# A Nanobody on a Helix-Turn-Helix Regulator, Variant by Variant

The surface covered here is mostly helical and rich in aromatic residues. Target residues Trp35, Phe58, Trp61 and Tyr62 supply broad rings, while Leu16, Ile24, Leu25 and Ile59 add smaller greasy side chains. Charge sits among them: Glu20 and Glu55 are acidic, and Lys63 and Lys66 are basic. A binder for this patch has to bury nonpolar surface and also come to terms with those charges.

The target is a helix-turn-helix transcriptional regulator from Arthrobacter, a member of a broad class of proteins that typically bind DNA. The sequence used may be one domain of it.

Target sequence: MNENETPQKPAAVKVLTRSEVASILGIAPKTLANWHSTGIGPPAMRLHGLVRYDEADFIAWYKACKAAS

The binder is a nanobody, a single antibody domain that usually meets its target through three loops, CDR1, CDR2 and CDR3.

Starting nanobody: QVQLVEYGGGSVQAGGYLRLSCVASGSTSSINIMGWYRQAPGKERELVASIFKLLSPYYADSVKGRFTISRDNAKNTVYLQMNSLKPEDTAVYYCAAFDAAYGPRFYWGQGTQVTVSS

Predicted structure:
């Protein structure tokens, strides 16, 4: 008997605001913006002119910071 | 500025459990990310689990469902509950704190040995 499986919804892609990422990192949002403009910090994207951060990209960046140390 | 001390390592048979703790002291007010890494002899230190403010904890695939990270902010303490231990979990376990206040920087504990015999 074939399994009658309900289609699973894809997991929601978590998108973080600058304020949220700054809070996670324990820094001011302006500090995070300065990191971005100088080429360090988690990668960001623009969504309708707003800066946003993909959670998976943030985690990958965090892991890479440890690898570089 | 931040000092980390691990407790709770030891030897256990496969299938057993251990609970590690890591006490943070010093300038901890900006530390919102802590985690556990491990290093087996001849291998690179690898991330096991991280706990974040505002996010769900991260777990390496090899430990999902067996290990649980938790944090007691009042005690500045992070825990790693390790269940269903396997010989492959044998390693030195390091507590890590990520402090971003002066640029990305990791602080490390001295490590605690976990040995799982078959």
């Amino acid at each position: 008997m074939n399994e009658n499986e309900t289609p699973q919804k894809p997991a929601a892609v978590k998108v973080l605001t600058r304020s949220e990422v700054a809070s996670i990192l324990g820094i001011a949002p302006k500090t995070l913006a300065n990191w971005h403009s100088t080429g360090i910090g988690p990668p960001a994207m623009r969504l309708h002119g707003l800066v946003r951060y993909d959670e998976a990209d943030f985690i990958a960046w965090y892991k890479a910071c440890k690898a570089a140390s | 500025q931040v000092q980390l001390v691990e407790y709770g390592g030891g030897s256990v048979q496969a299938g057993g459990y251990l609970r590690l703790s890591c006490v943070a002291s010093g300038s901890t007010s900006s530390i919102n990310i802590m985690g556990w890494y491990r290093q087996a002899p001849g291998k690179e230190r690898e991330l096991v689990a991280s706990i974040f403010k505002l996010l769900s904890p991260y777990y390496a695939d090899s430990v999902k469902g067996r290990f649980t990270i938790s944090r007691d902010n009042a005690k500045n303490t992070v825990y790693l509950q390790m269940n269903s231990l396997k010989p492959e979990d044998t390693a030195v376990y390091y507590c890590a704190a990520f402090d971003a206040a002066y640029g990305p920087r990791f602080y490390w504990g001295q490590g605690t040995q976990v040995t799982v015999s078959s």

Numbers run sequentially along each chain and do not follow an antibody numbering scheme. Every structure and every outcome below was computed, not measured, so each effect on binding is a prediction and real binding remains unknown.

In the starting model, CDR2 lies over target residues such as Ile24, Phe58 and Tyr62, CDR3 reaches Trp35, Trp61 and Cys65, and CDR1 touches Ser23, Ile24 and Tyr62. Each variant below was built on the working design, meaning the best one so far, and compared with it.

1. The first variant carried proline in place of Lys53, in the binder's CDR2. It outperformed the starting design in silico, and the mutation was kept. Lys53 had formed a hydrogen bond with target Ser23. Pro53 gave that up and rested against target Ile24 instead, while the neighboring Leu54 gained contact with target Glu20. A likely reason is that proline's nonpolar ring suits the greasy side chain of Ile24.

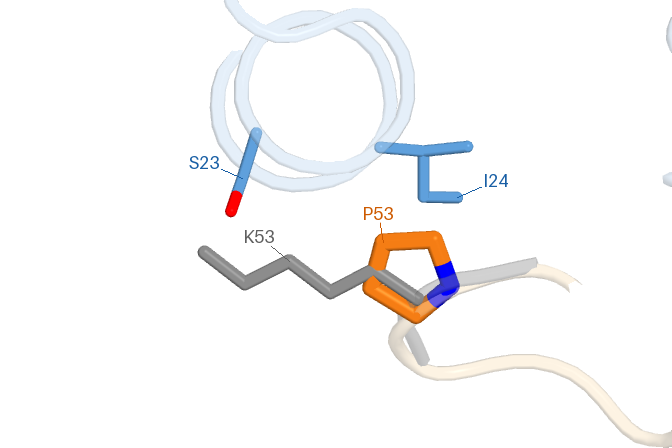
Proline (orange) in place of Lys53 (gray), beside target residues Ser23 and Ile24 (blue). Here and below, any dashes link polar atoms that lie close in one sampled model; the text follows the consensus of the predictions, so the two can differ.

2. Next came isoleucine in place of Leu55, also in CDR2. This mutation is predicted to be beneficial, and it joined Pro53 in the working design. Leucine and isoleucine are both nonpolar and equal in size, differing only in where the side chain branches. Both touched the same target residues: Leu16, Ile24, Glu55 and Phe58. The contacts therefore do not explain the gain.

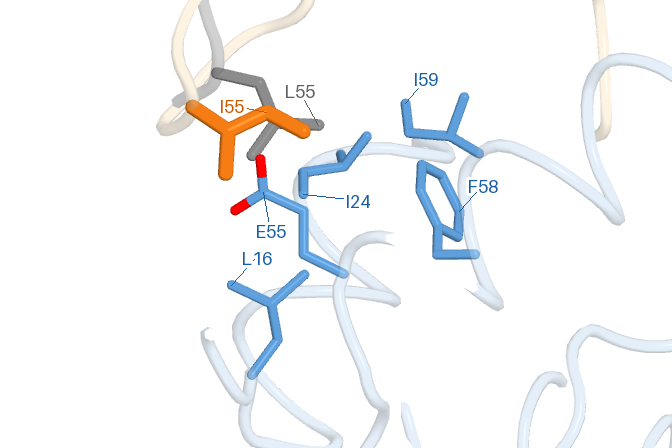
Isoleucine in place of Leu55, among target residues Leu16, Ile24, Glu55, Phe58 and Ile59.

3. The third variant had leucine in place of Pro104, in CDR3. It is predicted to be neutral, and the working design stayed as it was. Pro104 had touched target Trp35, Trp61 and Cys65. Leu104 held on to the two tryptophans but lost Cys65, and nearby Ala100 lost its contact with Trp35. Both side chains are nonpolar, which may be why the exchange made so little difference.

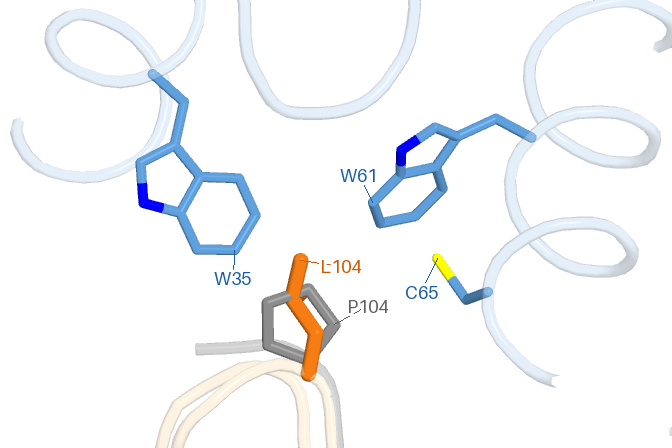
Leucine in place of Pro104, near target residues Trp35, Trp61 and Cys65.

4. Three mutations arrived together here: phenylalanine in place of Asn32 in CDR1, valine in place of Leu54 in CDR2, and valine in place of Phe106 in CDR3. The combination is predicted to be strongly deleterious, and none of it was kept. In the working design, the Asn32 side chain bonded to the backbone of target Ser23, Leu54 touched Glu20 and Ile24, and Phe106 covered Tyr62, Cys65 and Lys66. The variant's own placement on the target could not be modelled reliably, so its new contacts are unknown. Phenylalanine's side chain cannot form the hydrogen bond that Asn32 made, which may have contributed, but the three effects cannot be separated.

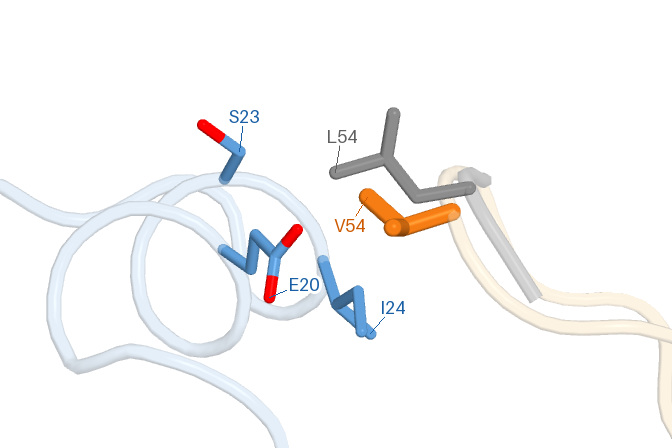
Valine in place of Leu54, with the variant laid onto the earlier design's pose, near target residues Glu20, Ser23 and Ile24.

5. This variant placed aspartate at CDR3 position 102 in place of Tyr102. The mutation is predicted to be harmless but brought no gain, so the tyrosine remained. Neither side chain made a lasting contact with the target. Even a change from a large aromatic ring to a small negative charge would plausibly matter little at a position that does not touch the partner.

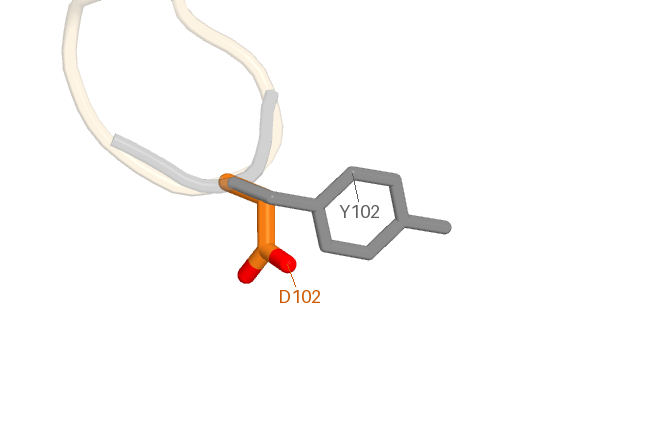
Aspartate in place of Tyr102, where no target residue is close enough to be drawn.

6. Another triple followed: lysine in place of Pro53, leucine in place of Ile55, and arginine in place of Tyr102. It underperformed the working design in silico by a wide margin and was dropped. The first two mutations restored the starting residues in CDR2. Lys53 came only marginally within reach of target Ser23 and lost the contact with Ile24, while Leu55 kept all the contacts of Ile55. Arg102, like Tyr102, had no stable partner. The result agrees with the earlier gains at 53 and 55, though the arginine was never tested alone and its share is unknown.

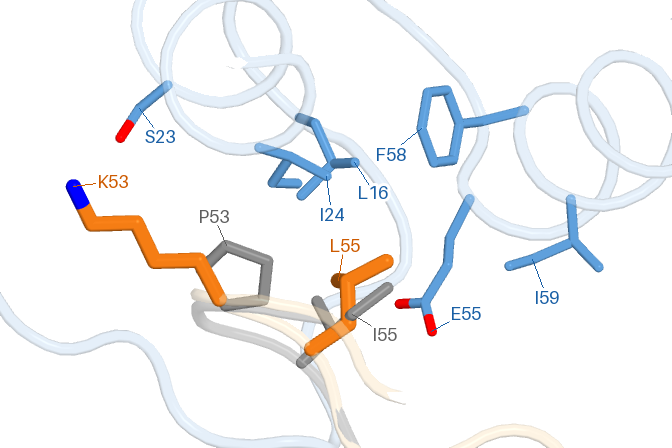
Lysine in place of Pro53 and leucine in place of Ile55, with the old binder laid onto the new pose, near target residues Leu16, Ser23, Ile24, Glu55, Phe58 and Ile59.

7. Here glutamine took the place of Phe98, in CDR3. The mutation is expected to reduce affinity greatly, and Phe98 stayed. Phe98 had reached target Leu25, Trp61, Tyr62 and Cys65, whereas Gln98 kept only Tyr62. Contacts elsewhere went too: Arg45 with Lys66, the hydrogen bond from Ser50 to Tyr62, and Ala100 with Trp35. A polar amide is probably a poor substitute for an aromatic ring against such a greasy surface.

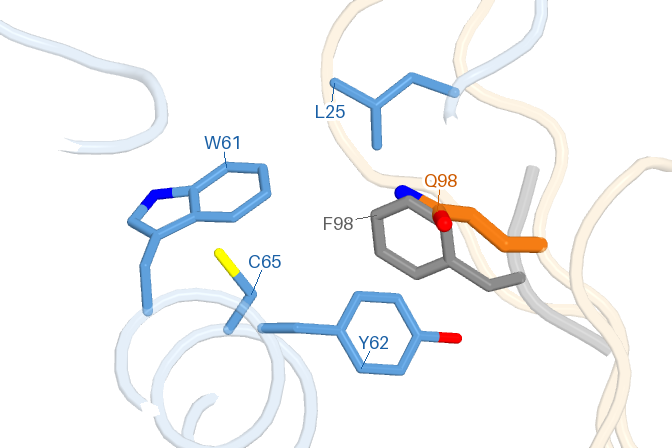
Glutamine in place of Phe98, near target residues Leu25, Trp61, Tyr62 and Cys65.

8. Arginine in place of Ser50, in CDR2, was the next mutation. It is predicted to be very harmful and was not carried forward. Ser50 had packed against target Tyr62 and formed a hydrogen bond with it. With Arg50, the model gave no trustworthy placement, so the new contacts cannot be read. Arginine is far larger than serine, and its bulk may be hard to accommodate here.

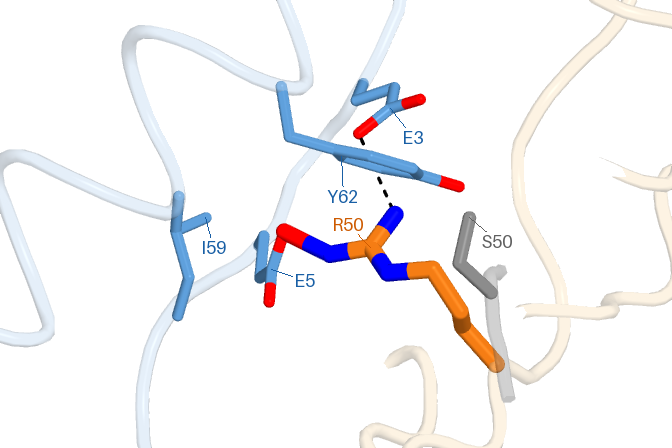
Arginine in place of Ser50, near target residues Glu3, Glu5, Ile59 and Tyr62.

9. The same position then received tryptophan in place of Ser50. This too is expected to hurt badly, and the serine was retained. Trp50 still lay against target Tyr62 but made no hydrogen bond to it. Nearby, Leu47 lost target Lys63 and Ala100 lost Leu25. Size is again a plausible cause, since a large ring system at this spot could push its neighbors out of place.

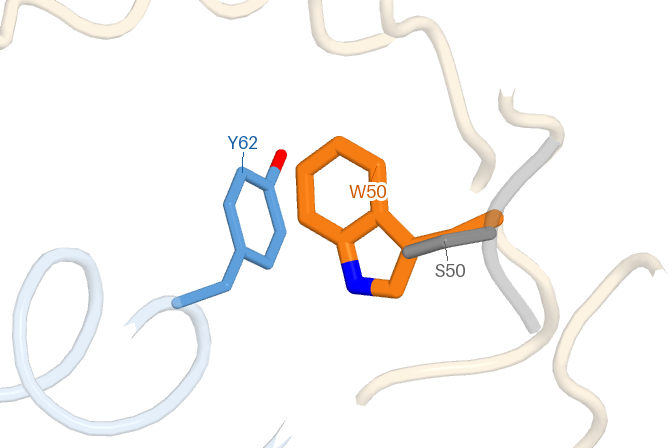
Tryptophan in place of Ser50, beside target residue Tyr62.

10. The tenth variant had phenylalanine in place of Ile55, in CDR2. It is predicted to be deleterious, so isoleucine stayed. Yet Phe55 kept every contact of Ile55, with target Leu16, Ile24, Glu55 and Phe58, and added Ile59. The contact list does not account for the loss. The larger ring may simply fit less comfortably.

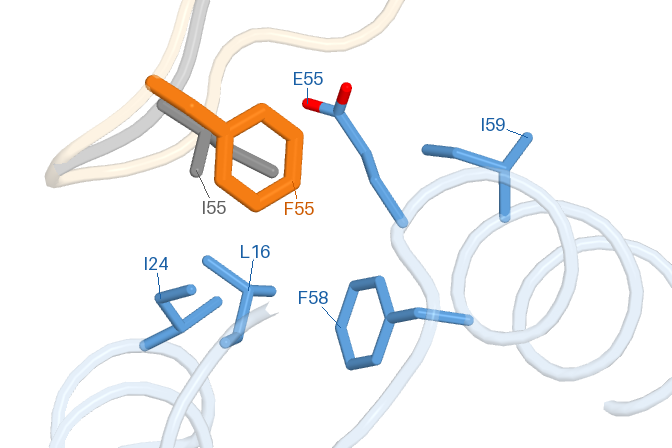
Phenylalanine in place of Ile55, among target residues Leu16, Ile24, Glu55, Phe58 and Ile59.

11. Tryptophan in place of Phe98 returned to the center of CDR3. The mutation is expected to reduce affinity, and the working design did not change. Trp98 kept target Leu25 and Tyr62 and gained Trp35, but lost Trp61 and Cys65. Ser50 also lost its contacts with Tyr62, and Ala100 lost Leu25. Although tryptophan is aromatic, its greater size may have disturbed an arrangement that phenylalanine filled well.

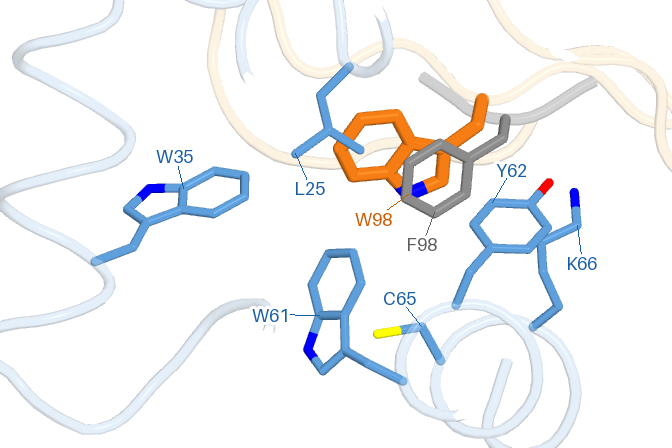
Tryptophan in place of Phe98, near target residues Leu25, Trp35, Trp61, Tyr62, Cys65 and Lys66.

12. Three mutations were combined: isoleucine in place of Thr28 in CDR1, glutamate in place of Tyr58 in CDR2, and leucine in place of Pro104 in CDR3. Together they are expected to enhance affinity, and all three entered the working design. Tyr58 had touched target Ile59 and formed a hydrogen bond with Lys63. Glu58 still touched Ile59 and made a salt bridge with Lys63, a sensible match of opposite charges. Position 28 had no lasting target contact before or after. Leu104 again kept Trp35 and Trp61 while losing Cys65, and Ala100 lost Trp35. Since leucine at 104 was neutral by itself, Glu58 is a reasonable candidate for the gain, but no variant isolates it.

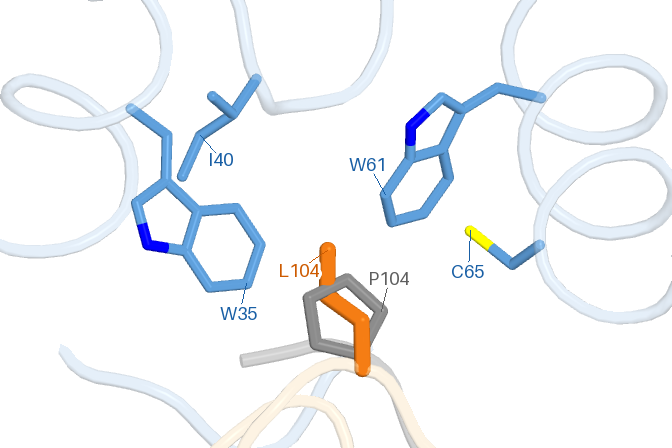
Leucine in place of Pro104, near target residues Trp35, Ile40, Trp61 and Cys65.

13. The next triple put phenylalanine in place of Ile55, asparagine in place of Tyr102, and proline back in place of Leu104. It is predicted to be strongly deleterious, and the working design held. Phe55 again kept the old contacts and added target Ile59. Asn102 touched nothing steadily, and Pro104 exchanged Trp35 for Cys65. Phe52, itself unchanged, lost Ile24 and Ile59. Phenylalanine at 55 had already looked unfavorable alone, but the size of this drop is not explained by the contacts.

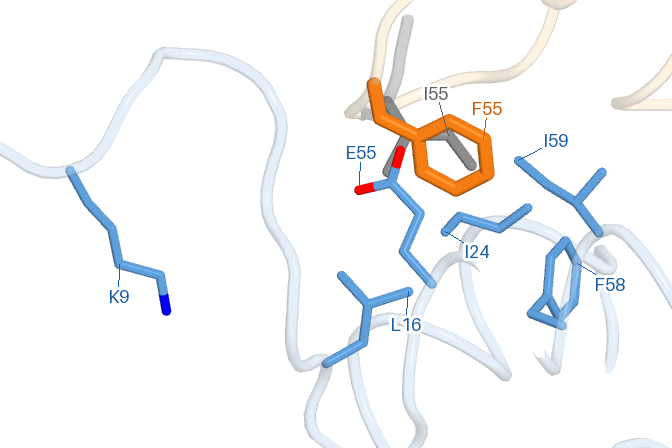
Phenylalanine in place of Ile55, near target residues Lys9, Leu16, Ile24, Glu55, Phe58 and Ile59.

14. This variant changed three CDR2 positions, with arginine in place of Ser50, leucine in place of Phe52, and arginine in place of Ser56. It underperformed in silico by a large margin and was set aside. Phe52 had spanned target Ile24, Phe58, Ile59 and Tyr62, Ser50 had contacted Tyr62, and Ser56 had no stable contact. The new arrangement could not be placed dependably. Arginine at 50 was already very harmful alone, so it may account for much of the loss, but the other two mutations cannot be judged from this result.

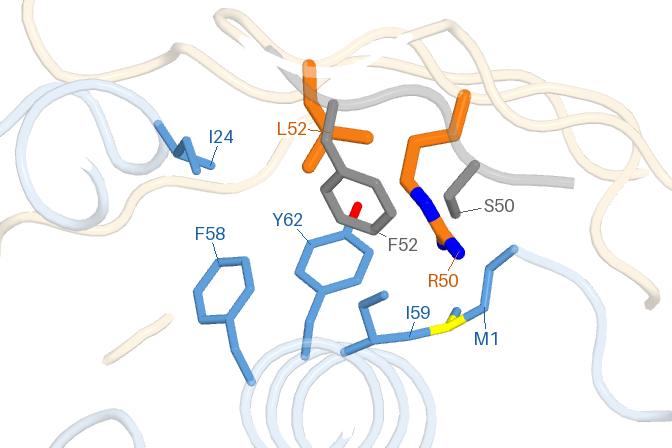
Arginine in place of Ser50 and leucine in place of Phe52, near target residues Met1, Ile24, Phe58, Ile59 and Tyr62.

15. Tyrosine in place of Asn32, tyrosine in place of Leu54, and isoleucine in place of Glu58 were tested together. The set is expected to hurt, and none of it was adopted. Tyr32 touched target Gly26 but lost the hydrogen bond to the backbone of Ser23. Tyr54 exchanged Glu20 for Ser23 while keeping Ile24. Ile58 touched Ile59 and Tyr62 but, having no charge, could not keep the salt bridge with Lys63. That loss may have contributed, although the trio cannot be untangled.

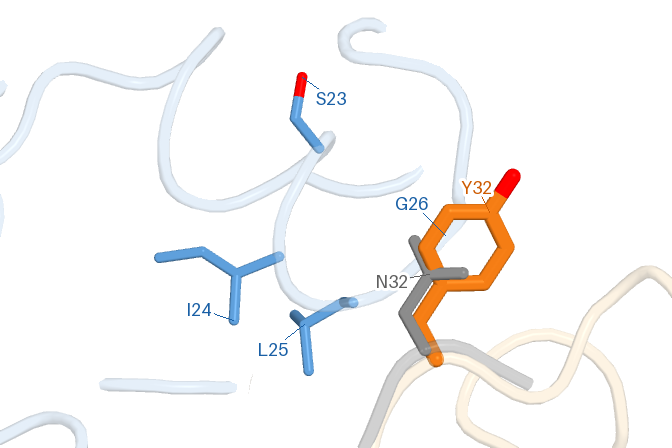
Tyrosine in place of Asn32, near target residues Ser23, Ile24, Leu25 and Gly26.

16. A single CDR3 mutation came next, serine in place of Phe106. It is predicted to be harmful, and phenylalanine stayed. Phe106 had covered target Tyr62, Cys65 and Lys66. Ser106 instead formed hydrogen bonds with Lys66 and Ser69, and Phe98 gained contact with Lys66. Those polar contacts apparently did not make up for the nonpolar surface lost with the ring.

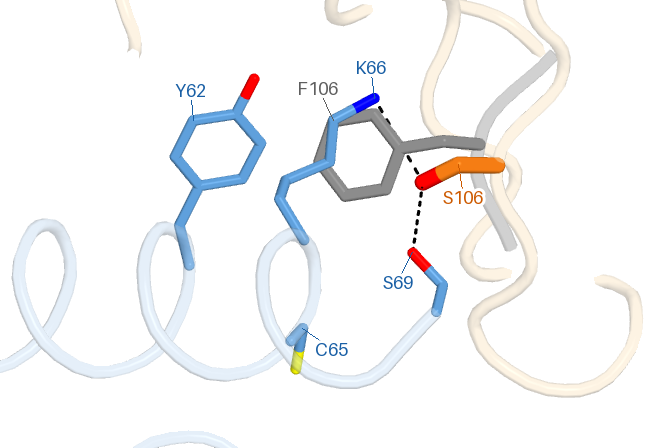
Serine in place of Phe106, near target residues Tyr62, Cys65, Lys66 and Ser69.

17. This variant combined methionine in place of Ile33 in CDR1, valine in place of Leu54 in CDR2, and arginine in place of Phe98 in CDR3. It is predicted to be highly deleterious, and the working design was unchanged. Ile33 had packed against target Ile24 and Tyr62, Leu54 against Glu20 and Ile24, and Phe98 against Leu25, Trp61, Tyr62 and Cys65. No dependable placement emerged for the variant. A charged arginine probably suits that last, largely nonpolar group poorly, but the result belongs to all three mutations.

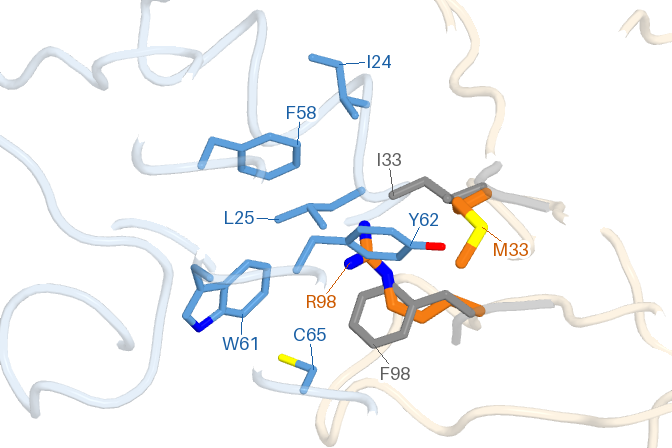
Methionine in place of Ile33 and arginine in place of Phe98, with the variant laid onto the earlier design's pose, near target residues Ile24, Leu25, Phe58, Trp61, Tyr62 and Cys65.

18. Glycine in place of Ser50 brought the smallest possible residue to this CDR2 position. The mutation is predicted to be neutral, and serine was kept. Gly50 has no side chain to offer, and both the packing and the hydrogen bond with target Tyr62 disappeared. The unchanged outcome suggests that those contacts contribute little to the prediction.

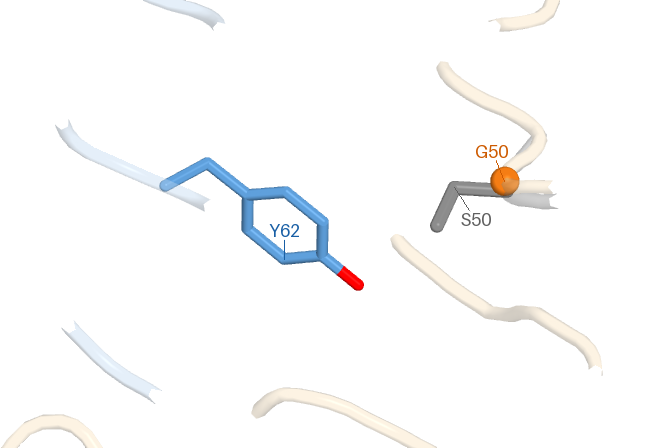
Glycine in place of Ser50, beside target residue Tyr62.

The best design overall was the one reached with variant 12. It differs from the start by isoleucine at 28, proline at 53, isoleucine at 55, glutamate at 58 and leucine at 104, and it is predicted to be far better than the starting nanobody.

Final nanobody: QVQLVEYGGGSVQAGGYLRLSCVASGSISSINIMGWYRQAPGKERELVASIFPLISPEYADSVKGRFTISRDNAKNTVYLQMNSLKPEDTAVYYCAAFDAAYGLRFYWGQGTQVTVSS

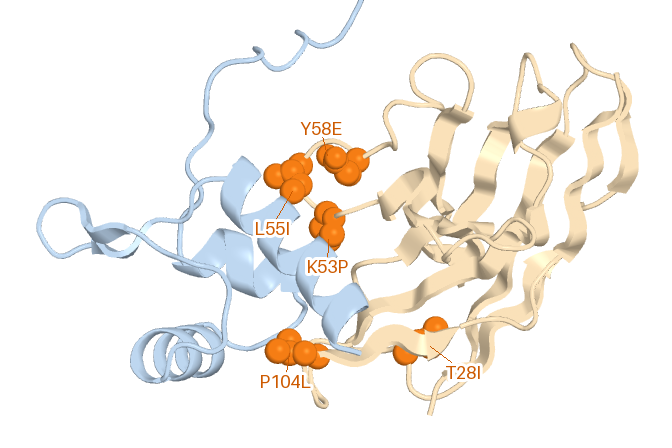
The whole final complex, with the target in pale blue, the binder in pale orange, and the side chains that differ from the start as orange spheres.

What does this target want from a binder? The predictions favor an aromatic anchor in CDR3, and specifically phenylalanine at 98, facing target Leu25, Trp61, Tyr62 and Cys65. Glutamine and the larger tryptophan both lost ground there. Phenylalanine is also favored over serine at 106, where it covers Tyr62, Cys65 and Lys66. Position 104 is more tolerant: proline and leucine scored alike when exchanged alone.

In CDR2, the predictions favor compact nonpolar side chains near target Ile24, with proline over lysine at 53 and isoleucine over leucine or phenylalanine at 55. Position 50 should stay small, since serine and glycine performed alike while arginine and tryptophan were very harmful. At 58, an acidic side chain facing the basic Lys63 looks promising, but its benefit was only seen alongside other mutations. The same caution applies to Asn32, Ile33, Phe52 and Leu54, whose replacements were tested only in losing combinations. Keeping them is the safer choice, not a proven need.

The main things to avoid are bulk at 50 and polar replacements for the CDR3 phenylalanines. Extra contacts are no guarantee either: phenylalanine at 55 touched more of the target and was still predicted to be worse.